User: The target is a carboxypeptidase regulatory-like domain-containing protein from Planctomycetia, and the sequence shown may be only one domain of it. The binder is an 88-residue minibinder.
Target sequence: MTLVGVRDKVGLGPILLVALLLGCSGDTGPQRYRVSGTVTHQGTPVPIGTIQFTPDASQGNSGPPAFSDIKDGKYDTDVTGKGFIGGPHIVAVDAFSGQNIDPDLLPSGKPLLLGYQKAFDLPKNQDVTLDLELTAK
Starting binder sequence: SEEEKERLAERLKKVLMANLDLTPEIRDKFIEIMVEYYMMVKNGEEPPPKPAEYLVEEEGPPGLSDEEKRQMILLLEILFPNLAKMAQ

Folding the sequences together gives this model.
């Protein structure tokens, strides 16, 4: 079937395919960079958790958050998340024991520390390693 | 059903014993209230608000520090929504 046939009978099908392909090339968001590192609580690797990097609006920054899962005290936004764009951020961590799990009631185990936050100034235009020691509250 | 409630109660007992230091009397009261909450959600009834805070403040161990209460509430604030999810 030629391009002429497309206009005659099934113009939506091929046009939709071309539009979808062009839509994929239309992602013009800023470059994201990888952040990775370790997370400890009271000197011990955090077994399970989440880490999120939110641009700090109070410092004039904006944009999408970066995030990753934490597993065995390690995180990497390229493995289980999305990278950062740079500038001032608020880092937020939720940490769990990974012990005495019940699949439905307590899937990550007892919380160790929830709602940890700290300000960091992330570099522009490069990947970074950032290690965190969560302070007990 | 009564069989369902007993299975849930036993499952909650294991979770509470593994994660909290409660006397058997207080633990059993926690379980009773948590099973009741589950049954209310399952039956389409509106459960009471802030069940974790209620449990710790009104039925929890006497003499807890503010930090101990906060830690217990944090755990229960995970458990209650998961109970509701299981009921649906």
């Amino acid at each position: 079937m030629t391009l002429v046939g497309v206009r005659d009978k099934v113009g939506l099908g091929p046009i939709l395919l071309v539009a979808l392909l062009l839509g994929c090339s239309g992602d013009t968001g800023p470059q994201r960079y990888r952040v990775s590192g370790t997370v400890t609580h009271q000197g011990t690797p955090v077994p399970i958790g989440t880490i999120q990097f939110t641009p700090d609006a109070s410092q004039g920054n904006s944009g999408p958050p970066a995030f990753s899962d934490i597993k065995d005290g390690k995180y990497d936004t390229d493995v289980t998340g999305k990278g950062f764009i740079g500038g001032p951020h608020i880092v937020a961590v939720d940490a769990f024991s990974g012990q005495n799990i019940d699949p439905d009631l307590l899937p990550s185990g007892k919380p160790l520390l929830l709602g940890y936050q700290k300000a960091f100034d992330l570099p522009k235009n490069q990947d970074v390693t950032l290690d965190l020691e969560l302070t007990a509250k | 059903s009564e069989e369902e409630k007993e299975r849930l109660a036993e499952r909650l007992k294991k979770v509470l014993m593994a994660n909290l230091d409660l006397t058997p009397e207080i633990r059993d009261k926690f379980i009773e209230i948590m099973v009741e909450y589950y049954m209310m959600v399952k039956n389409g009834e509106e459960p009471p608000p802030k069940p974790a805070e209620y449990l710790v403040e009104e039925e929890g161990p006497p003499g807890l520090s503010d930090e101990e209460k906060r830690q217990m509430i944090l755990l229960l604030e995970i458990l209650f929504p998961n109970l509701a999810k299981m009921a649906q």
What does the site look like, and how does the starting binder meet it?

Reply: The target offers a loop running from Asn100 to Pro111, with acidic Asp102 and Asp104, oily Leu105 and Leu106, and basic Lys110. Beside it lie Phe96 and the strand from Leu113 to Tyr116. Two binder helices cover this. On helix 1, Arg11 forms salt bridges with target Asp102 and Asp104, while Leu12 rests on target Leu105. On helix 4, Leu75, Ile78, Leu79, Leu83 and Met86 cover the oily part, and Asn82 hydrogen-bonds to the loop's backbone. The structures are computed models, and whether each mutation helps, hurts or leaves binding unchanged is also a computed judgement, not a measurement.

User: The first round combines p.Leu12Asp on helix 1 with p.Leu79Tyr on helix 4. What happens?

Reply: The pair is predicted to be severely damaging, so the parent sequence stays as it is. Leu12 sits against target Leu105, and Leu79 against Leu105 and Leu106. With both replaced, the model finds no reliable placement for the binder. A likely reason is that Asp12 puts a charge against an oily residue, though the round can't separate it from Tyr79.

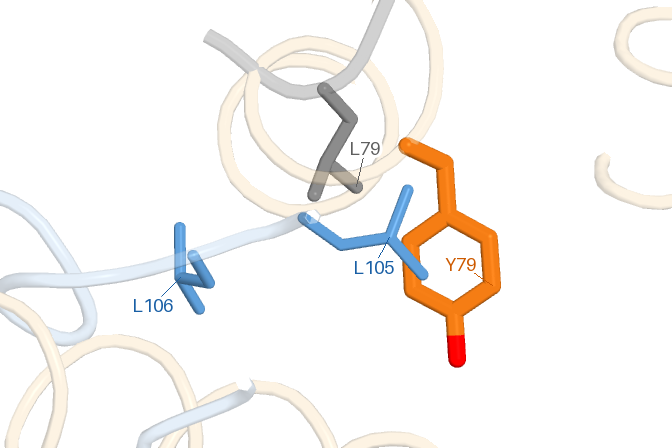
Close-up of p.Leu79Tyr, with the old side chain gray, the new one orange and target residues Leu105 and Leu106 blue. These views use one predicted model apiece and draw its polar contacts as dashes; a bond that most other predictions lack is treated as absent in the text.

User: The next round takes p.Met17Glu, on helix 1, and p.Pro62Lys, in a loop. How does it fare?

Reply: This double mutant is predicted to boost binding, and it becomes the new parent sequence. Neither position holds a steady contact with the target before or after. The one listed gain is nearby, where the binder's Asn19 now also rests on target Lys110. The contacts don't really explain the improvement, and the two mutations can't be ranked against each other.

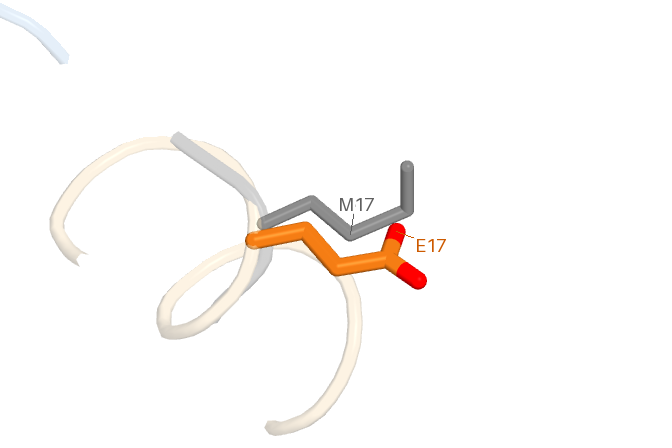
Close-up of p.Met17Glu, with no target residue near enough to be drawn.

User: On that parent, what do p.Asn19Ile and p.Gln71Arg do?

Reply: They are predicted to be tolerated, with affinity about level, and the parent sequence is kept. Asn19 gives up its backbone hydrogen bond to target Lys110, and Ile19 only grazes Leu106, Lys110 and Pro111. On helix 4, Gln71 loses a hydrogen bond to Lys110, and Arg71 comes only loosely near Lys137. Arg11 also loses its packing on Asp104 and Leu105. Ala18, however, gains a backbone hydrogen bond to Lys110, which may partly make up for these losses.

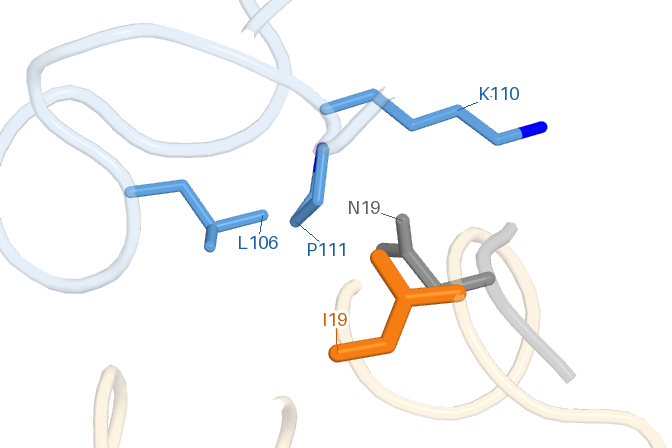
Close-up of p.Asn19Ile, with target residues Leu106, Lys110 and Pro111.

User: And p.Asn19His with p.Leu79Lys?

Reply: This version is much less likely to bind, by the model, and is not carried forward. Asn19 had touched target Lys110, and Leu79 had covered Leu105 and Leu106. Now no trustworthy pose emerges, so there are no new contacts to interpret. Lys79 would set a positive charge against two leucines, a plausible cause, but His19 changes at the same time.

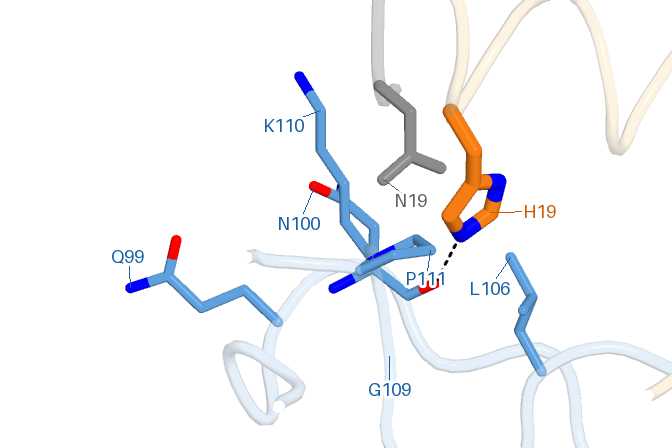
Close-up of p.Asn19His, with target residues Gln99, Asn100, Leu106, Gly109, Lys110 and Pro111.

User: What about two changes on helix 1, p.Leu12Lys and p.Val15Ile?

Reply: Binding is predicted to diminish sharply, and the parent sequence stands. Leu12 had packed against target Leu105 and Val15 against Asp102, but the altered binder has no dependable pose. Val15Ile keeps an oily side chain, whereas Lys12 brings a charge to Leu105. That makes Lys12 the likelier problem, though this is not isolated.

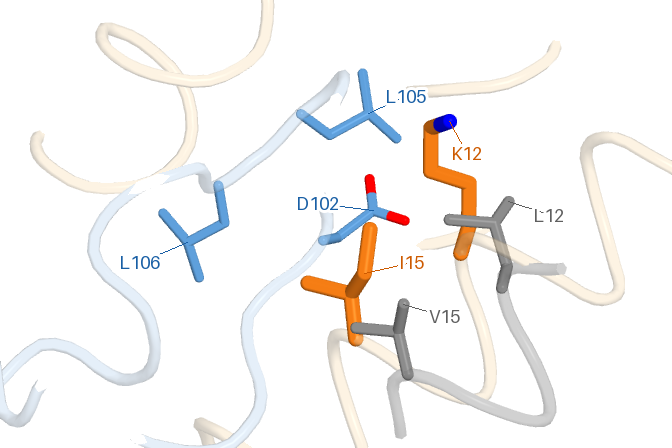
Close-up of p.Val15Ile and p.Leu12Lys, with target residues Asp102, Leu105 and Leu106.

User: Suppose Val15 becomes charged instead, as p.Val15Lys, alongside p.Asn19Leu.

Reply: The result is expected to be a weaker binder, so the parent sequence is retained. Lys15 does form a salt bridge with target Asp102 and touches Leu105, and Leu19 reaches Asn100, Asp102 and Leu106. But the binder shifts, and Arg11 loses its salt bridges to both Asp102 and Asp104. One new salt bridge probably doesn't repay two lost ones.

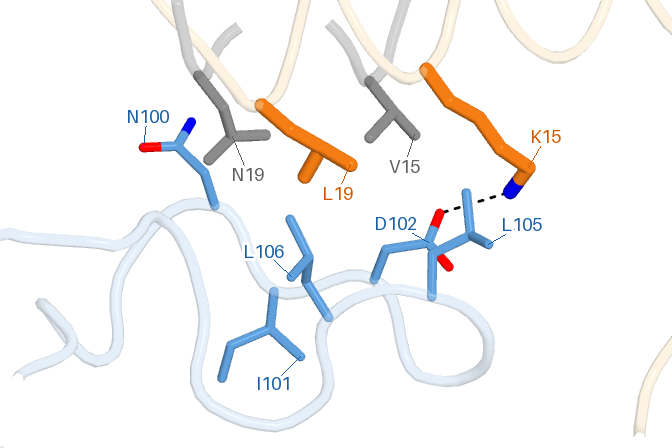
Close-up of p.Asn19Leu and p.Val15Lys, with target residues Asn100, Ile101, Asp102, Leu105 and Leu106.

User: On helix 4, how do p.Leu74Lys and p.Glu77Lys do together?

Reply: They are expected to reduce affinity greatly, and the parent sequence is unchanged. Leu74 had packed on target Pro111 and Leu114. Lys74 keeps Leu114 and hydrogen-bonds to its backbone, but loses Pro111. Glu77's faint contact with Leu114 disappears too. Across the interface, Arg11 no longer packs on Asp104 and Leu105, nor Val15 on Asp102. The lost oily contact at position 74 may contribute, but the pair leaves the blame shared.

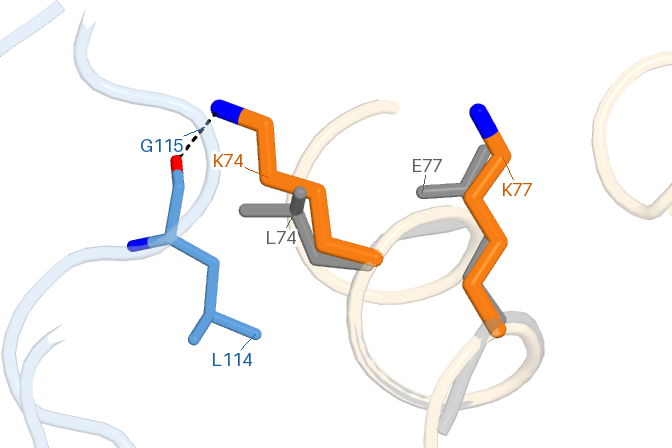
Close-up of p.Leu74Lys and p.Glu77Lys, with target residues Leu114 and Gly115.

User: The same two positions with different side chains: p.Leu74Glu and p.Glu77Ser?

Reply: Here affinity is predicted to hold steady, with no gain to carry forward. Glu74 keeps the contacts with target Pro111 and Leu114, adds Leu113, and hydrogen-bonds to the backbone of Leu114. Ser77 makes no steady contact. The binder's Arg70 also gains a hydrogen bond to the backbone of Leu112. Keeping Pro111 may be why Glu74 is accepted despite its charge.

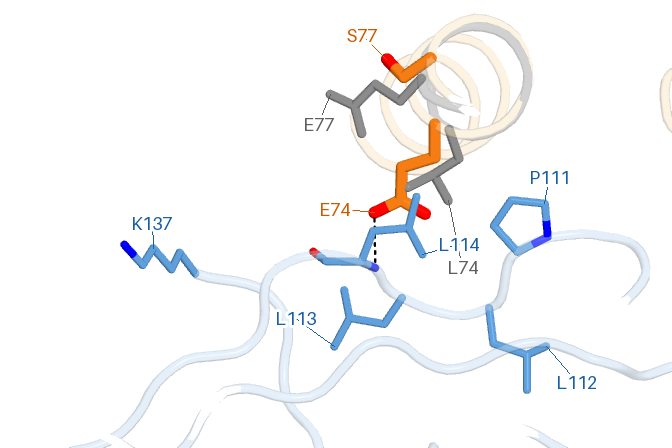
Close-up of p.Leu74Glu and p.Glu77Ser, with target residues Pro111, Leu112, Leu113, Leu114 and Lys137.

User: What if the oily residues are only reshaped, with p.Leu75Ile and p.Ile78Val?

Reply: Both together are predicted to be tolerated, neither helping nor hurting, so the parent sequence remains. Ile75 stays on target Pro111 but trades Leu106 for Lys110. The smaller Val78 keeps Leu106 and Pro111 while losing Phe96 and Leu114. The surface probably accepts these swaps because both side chains remain oily.

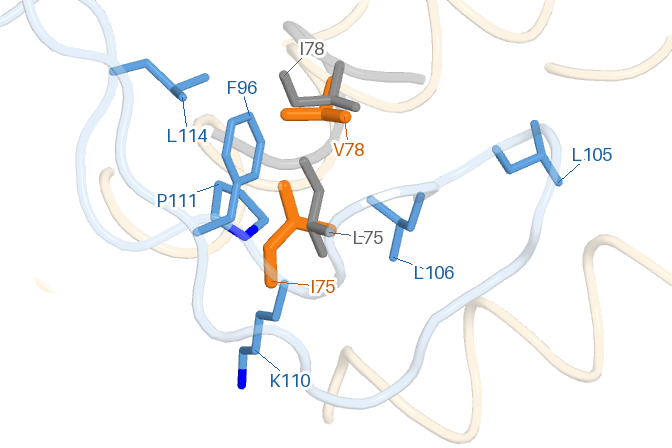
Close-up of p.Ile78Val and p.Leu75Ile, with target residues Phe96, Leu105, Leu106, Lys110, Pro111 and Leu114.

User: And p.Asn19Gly with p.Glu77Lys?

Reply: Binding is expected to be essentially unchanged, and the parent sequence is kept. Gly19 has no side chain to offer and loses both contacts with target Lys110, while Lys77 touches nothing steadily. Ala18 moves from Asn100 to Ile101, and Arg11 loses its packing on Asp104 and Leu105. Asn19's contacts therefore look dispensable, unless Lys77 is masking a cost.

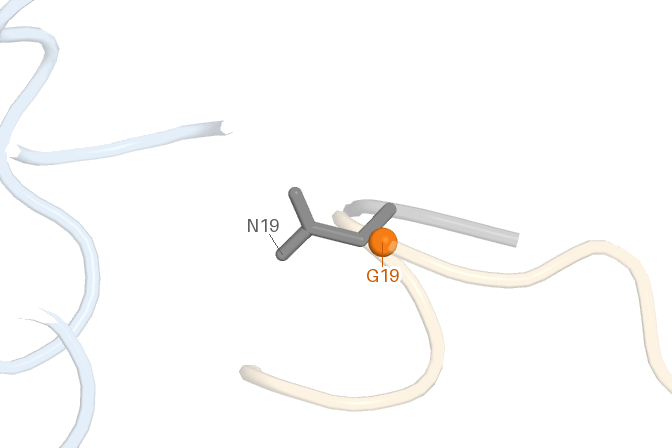
Close-up of p.Asn19Gly, with no target residue near enough to be drawn.

User: Next, p.Lys50Gly in a loop, with p.Leu74Lys again on helix 4.

Reply: This combination is predicted to be damaging and is set aside. Position 50 touches no target residue in either version. Lys74 gains a salt bridge with target Asp94 and packs on Leu114 and Gly115, yet loses Pro111. The pose shifts, costing Arg11 its packing on Asp104 and Leu105 and Val15 its contact with Asp102. Lys74 has now come with a loss beside two different partners, which casts suspicion on it without proving the case.

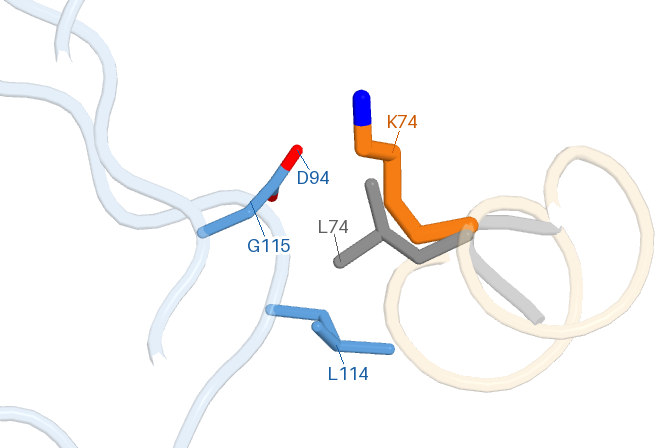
Close-up of p.Leu74Lys, with target residues Asp94, Leu114 and Gly115.

User: How about p.Leu79Phe and p.Asn82Glu?

Reply: The double mutant is less likely to bind, by the model, and the parent sequence holds. Phe79 still covers target Leu105 and Leu106. Glu82 touches Leu105 and Pro107, but Asn82's hydrogen bond to the backbone of Leu105 is gone. The pose also moves, and Leu75 loses Leu106 and Pro111 despite some new contacts elsewhere. The missing hydrogen bond is a reasonable suspect.

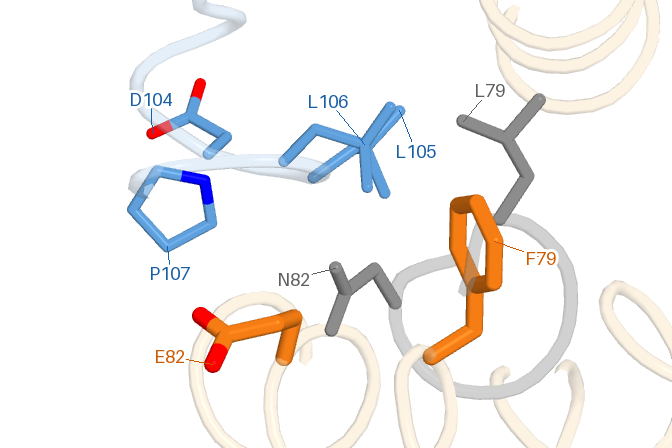
Close-up of p.Asn82Glu and p.Leu79Phe, with target residues Asp104, Leu105, Leu106 and Pro107.

User: Does the opposite charge do any better, as p.Asn82Lys with p.Gln71Glu?

Reply: No, affinity is expected to fall heavily, and the parent sequence stays. Lys82, like Glu82, packs on target Leu105 and Pro107 without the hydrogen bond to Leu105's backbone. Glu71 also loses Gln71's hydrogen bond to Lys110. Since either charge at position 82 comes with a loss, the missing hydrogen bond fits better than the sign of the charge, although Glu71 may add to the harm.

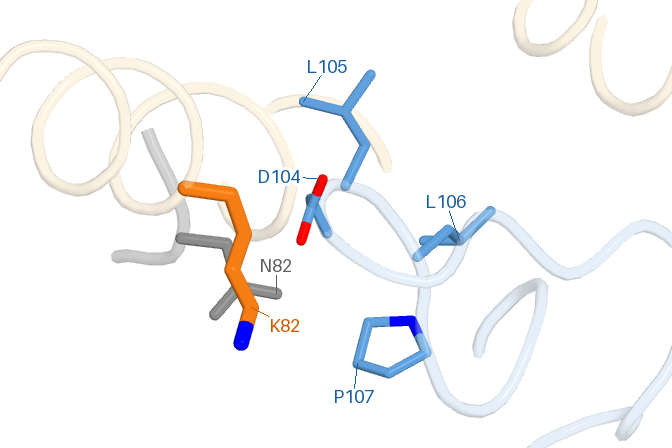
Close-up of p.Asn82Lys, with target residues Asp104, Leu105, Leu106 and Pro107.

User: Then p.Val15Ala on helix 1 and p.Leu83Pro on helix 4?

Reply: Together they are predicted to be highly damaging, and neither is adopted. Val15 had packed on target Asp102 and Leu83 on Leu105, but no credible pose survives. Proline tends to disrupt a helix, so Pro83 is the stronger suspect; Ala15 merely shortens a side chain. Their effects remain untested apart.

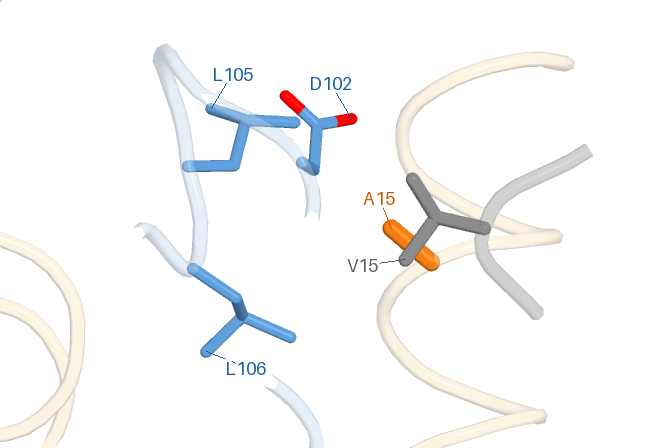
Close-up of p.Val15Ala, with target residues Asp102, Leu105 and Leu106.

User: What do two aromatic residues do, p.Arg11Phe and p.Leu74Trp?

Reply: They are expected to make a far weaker binder, so the parent sequence is kept. Phe11 still touches target Asp102 and Leu105, but it is uncharged and cannot replace Arg11's salt bridges to Asp102 and Asp104. Trp74 packs on Leu114 and Gly115 but leaves Pro111, which Leu75 loses as well. The lost salt bridges probably matter, though Trp74 may share the blame.

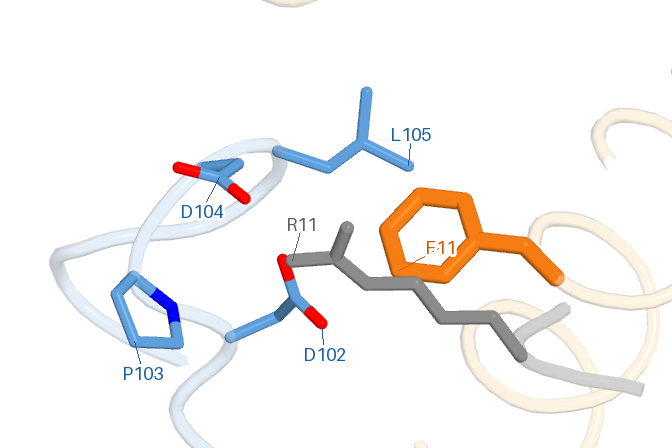
Close-up of p.Arg11Phe, with target residues Asp102, Pro103, Asp104 and Leu105.

User: And on helix 2, p.Asp28Glu with p.Ile33His?

Reply: The pair is predicted to be advantageous and replaces the parent sequence. Neither residue touches the target before or after. Elsewhere, Asn82 adds a hydrogen bond to the backbone of target Asp104 while keeping the one to Leu105. How changes on helix 2 would bring that about is not clear from the contacts, and neither mutation can be credited alone.

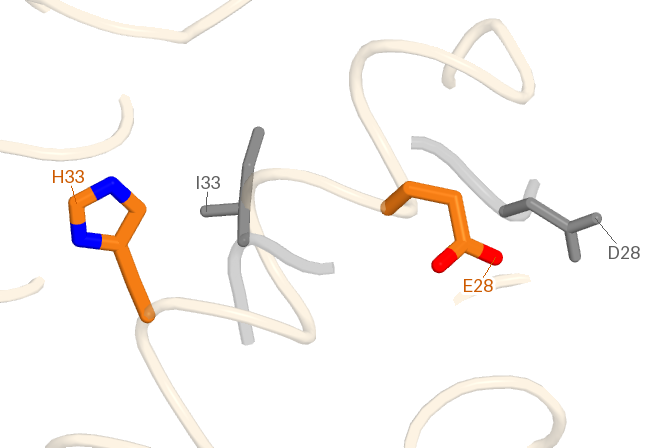
Close-up of p.Asp28Glu and p.Ile33His, with no target residue near enough to be drawn.

User: Which sequence is best overall?

Reply: It is this last one, carrying p.Met17Glu, p.Pro62Lys, p.Asp28Glu and p.Ile33His, and it is predicted to bind far better than the starting design.
Final binder sequence: SEEEKERLAERLKKVLEANLDLTPEIREKFIEHMVEYYMMVKNGEEPPPKPAEYLVEEEGPKGLSDEEKRQMILLLEILFPNLAKMAQ

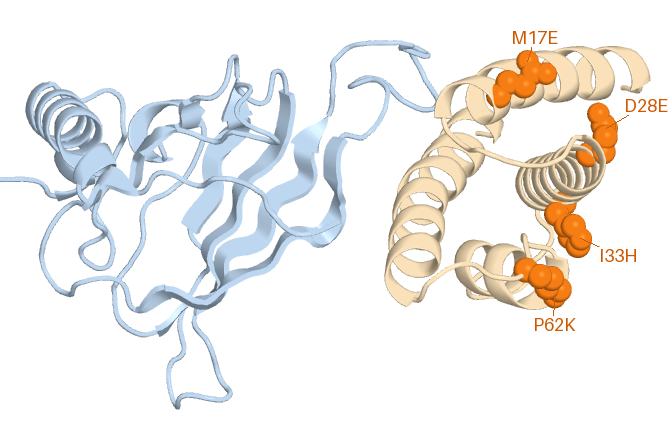
The whole final complex, with the target pale blue, the binder pale orange and the side chains that differ from the start shown as orange spheres.

User: So what does this target want from a binder?

Reply: The predictions favor a positive charge at position 11, where Arg11 pairs with target Asp102 and Asp104; both rounds that lose those salt bridges fare worse. They favor oily side chains at 12 and 79, facing Leu105 and Leu106. Charges at 12 and Lys or Tyr at 79 appear only in failing pairs, and even Phe79 comes with a loss, so leucine is the safer choice.

Positions 75 and 78 should stay oily, but their exact shape seems flexible. At 74, Leu or Glu looks acceptable, while Lys and Trp are best avoided. Position 82 favors Asn, which hydrogen-bonds to the loop's backbone; Glu and Lys both lose that bond. Proline at 83 is a risk to the helix.

Position 19 is more forgiving, since Ile and Gly pass in neutral pairs. Finally, both predicted improvements come from residues that don't touch the target, so positions away from the interface deserve attention too, even though the contacts don't show why they help.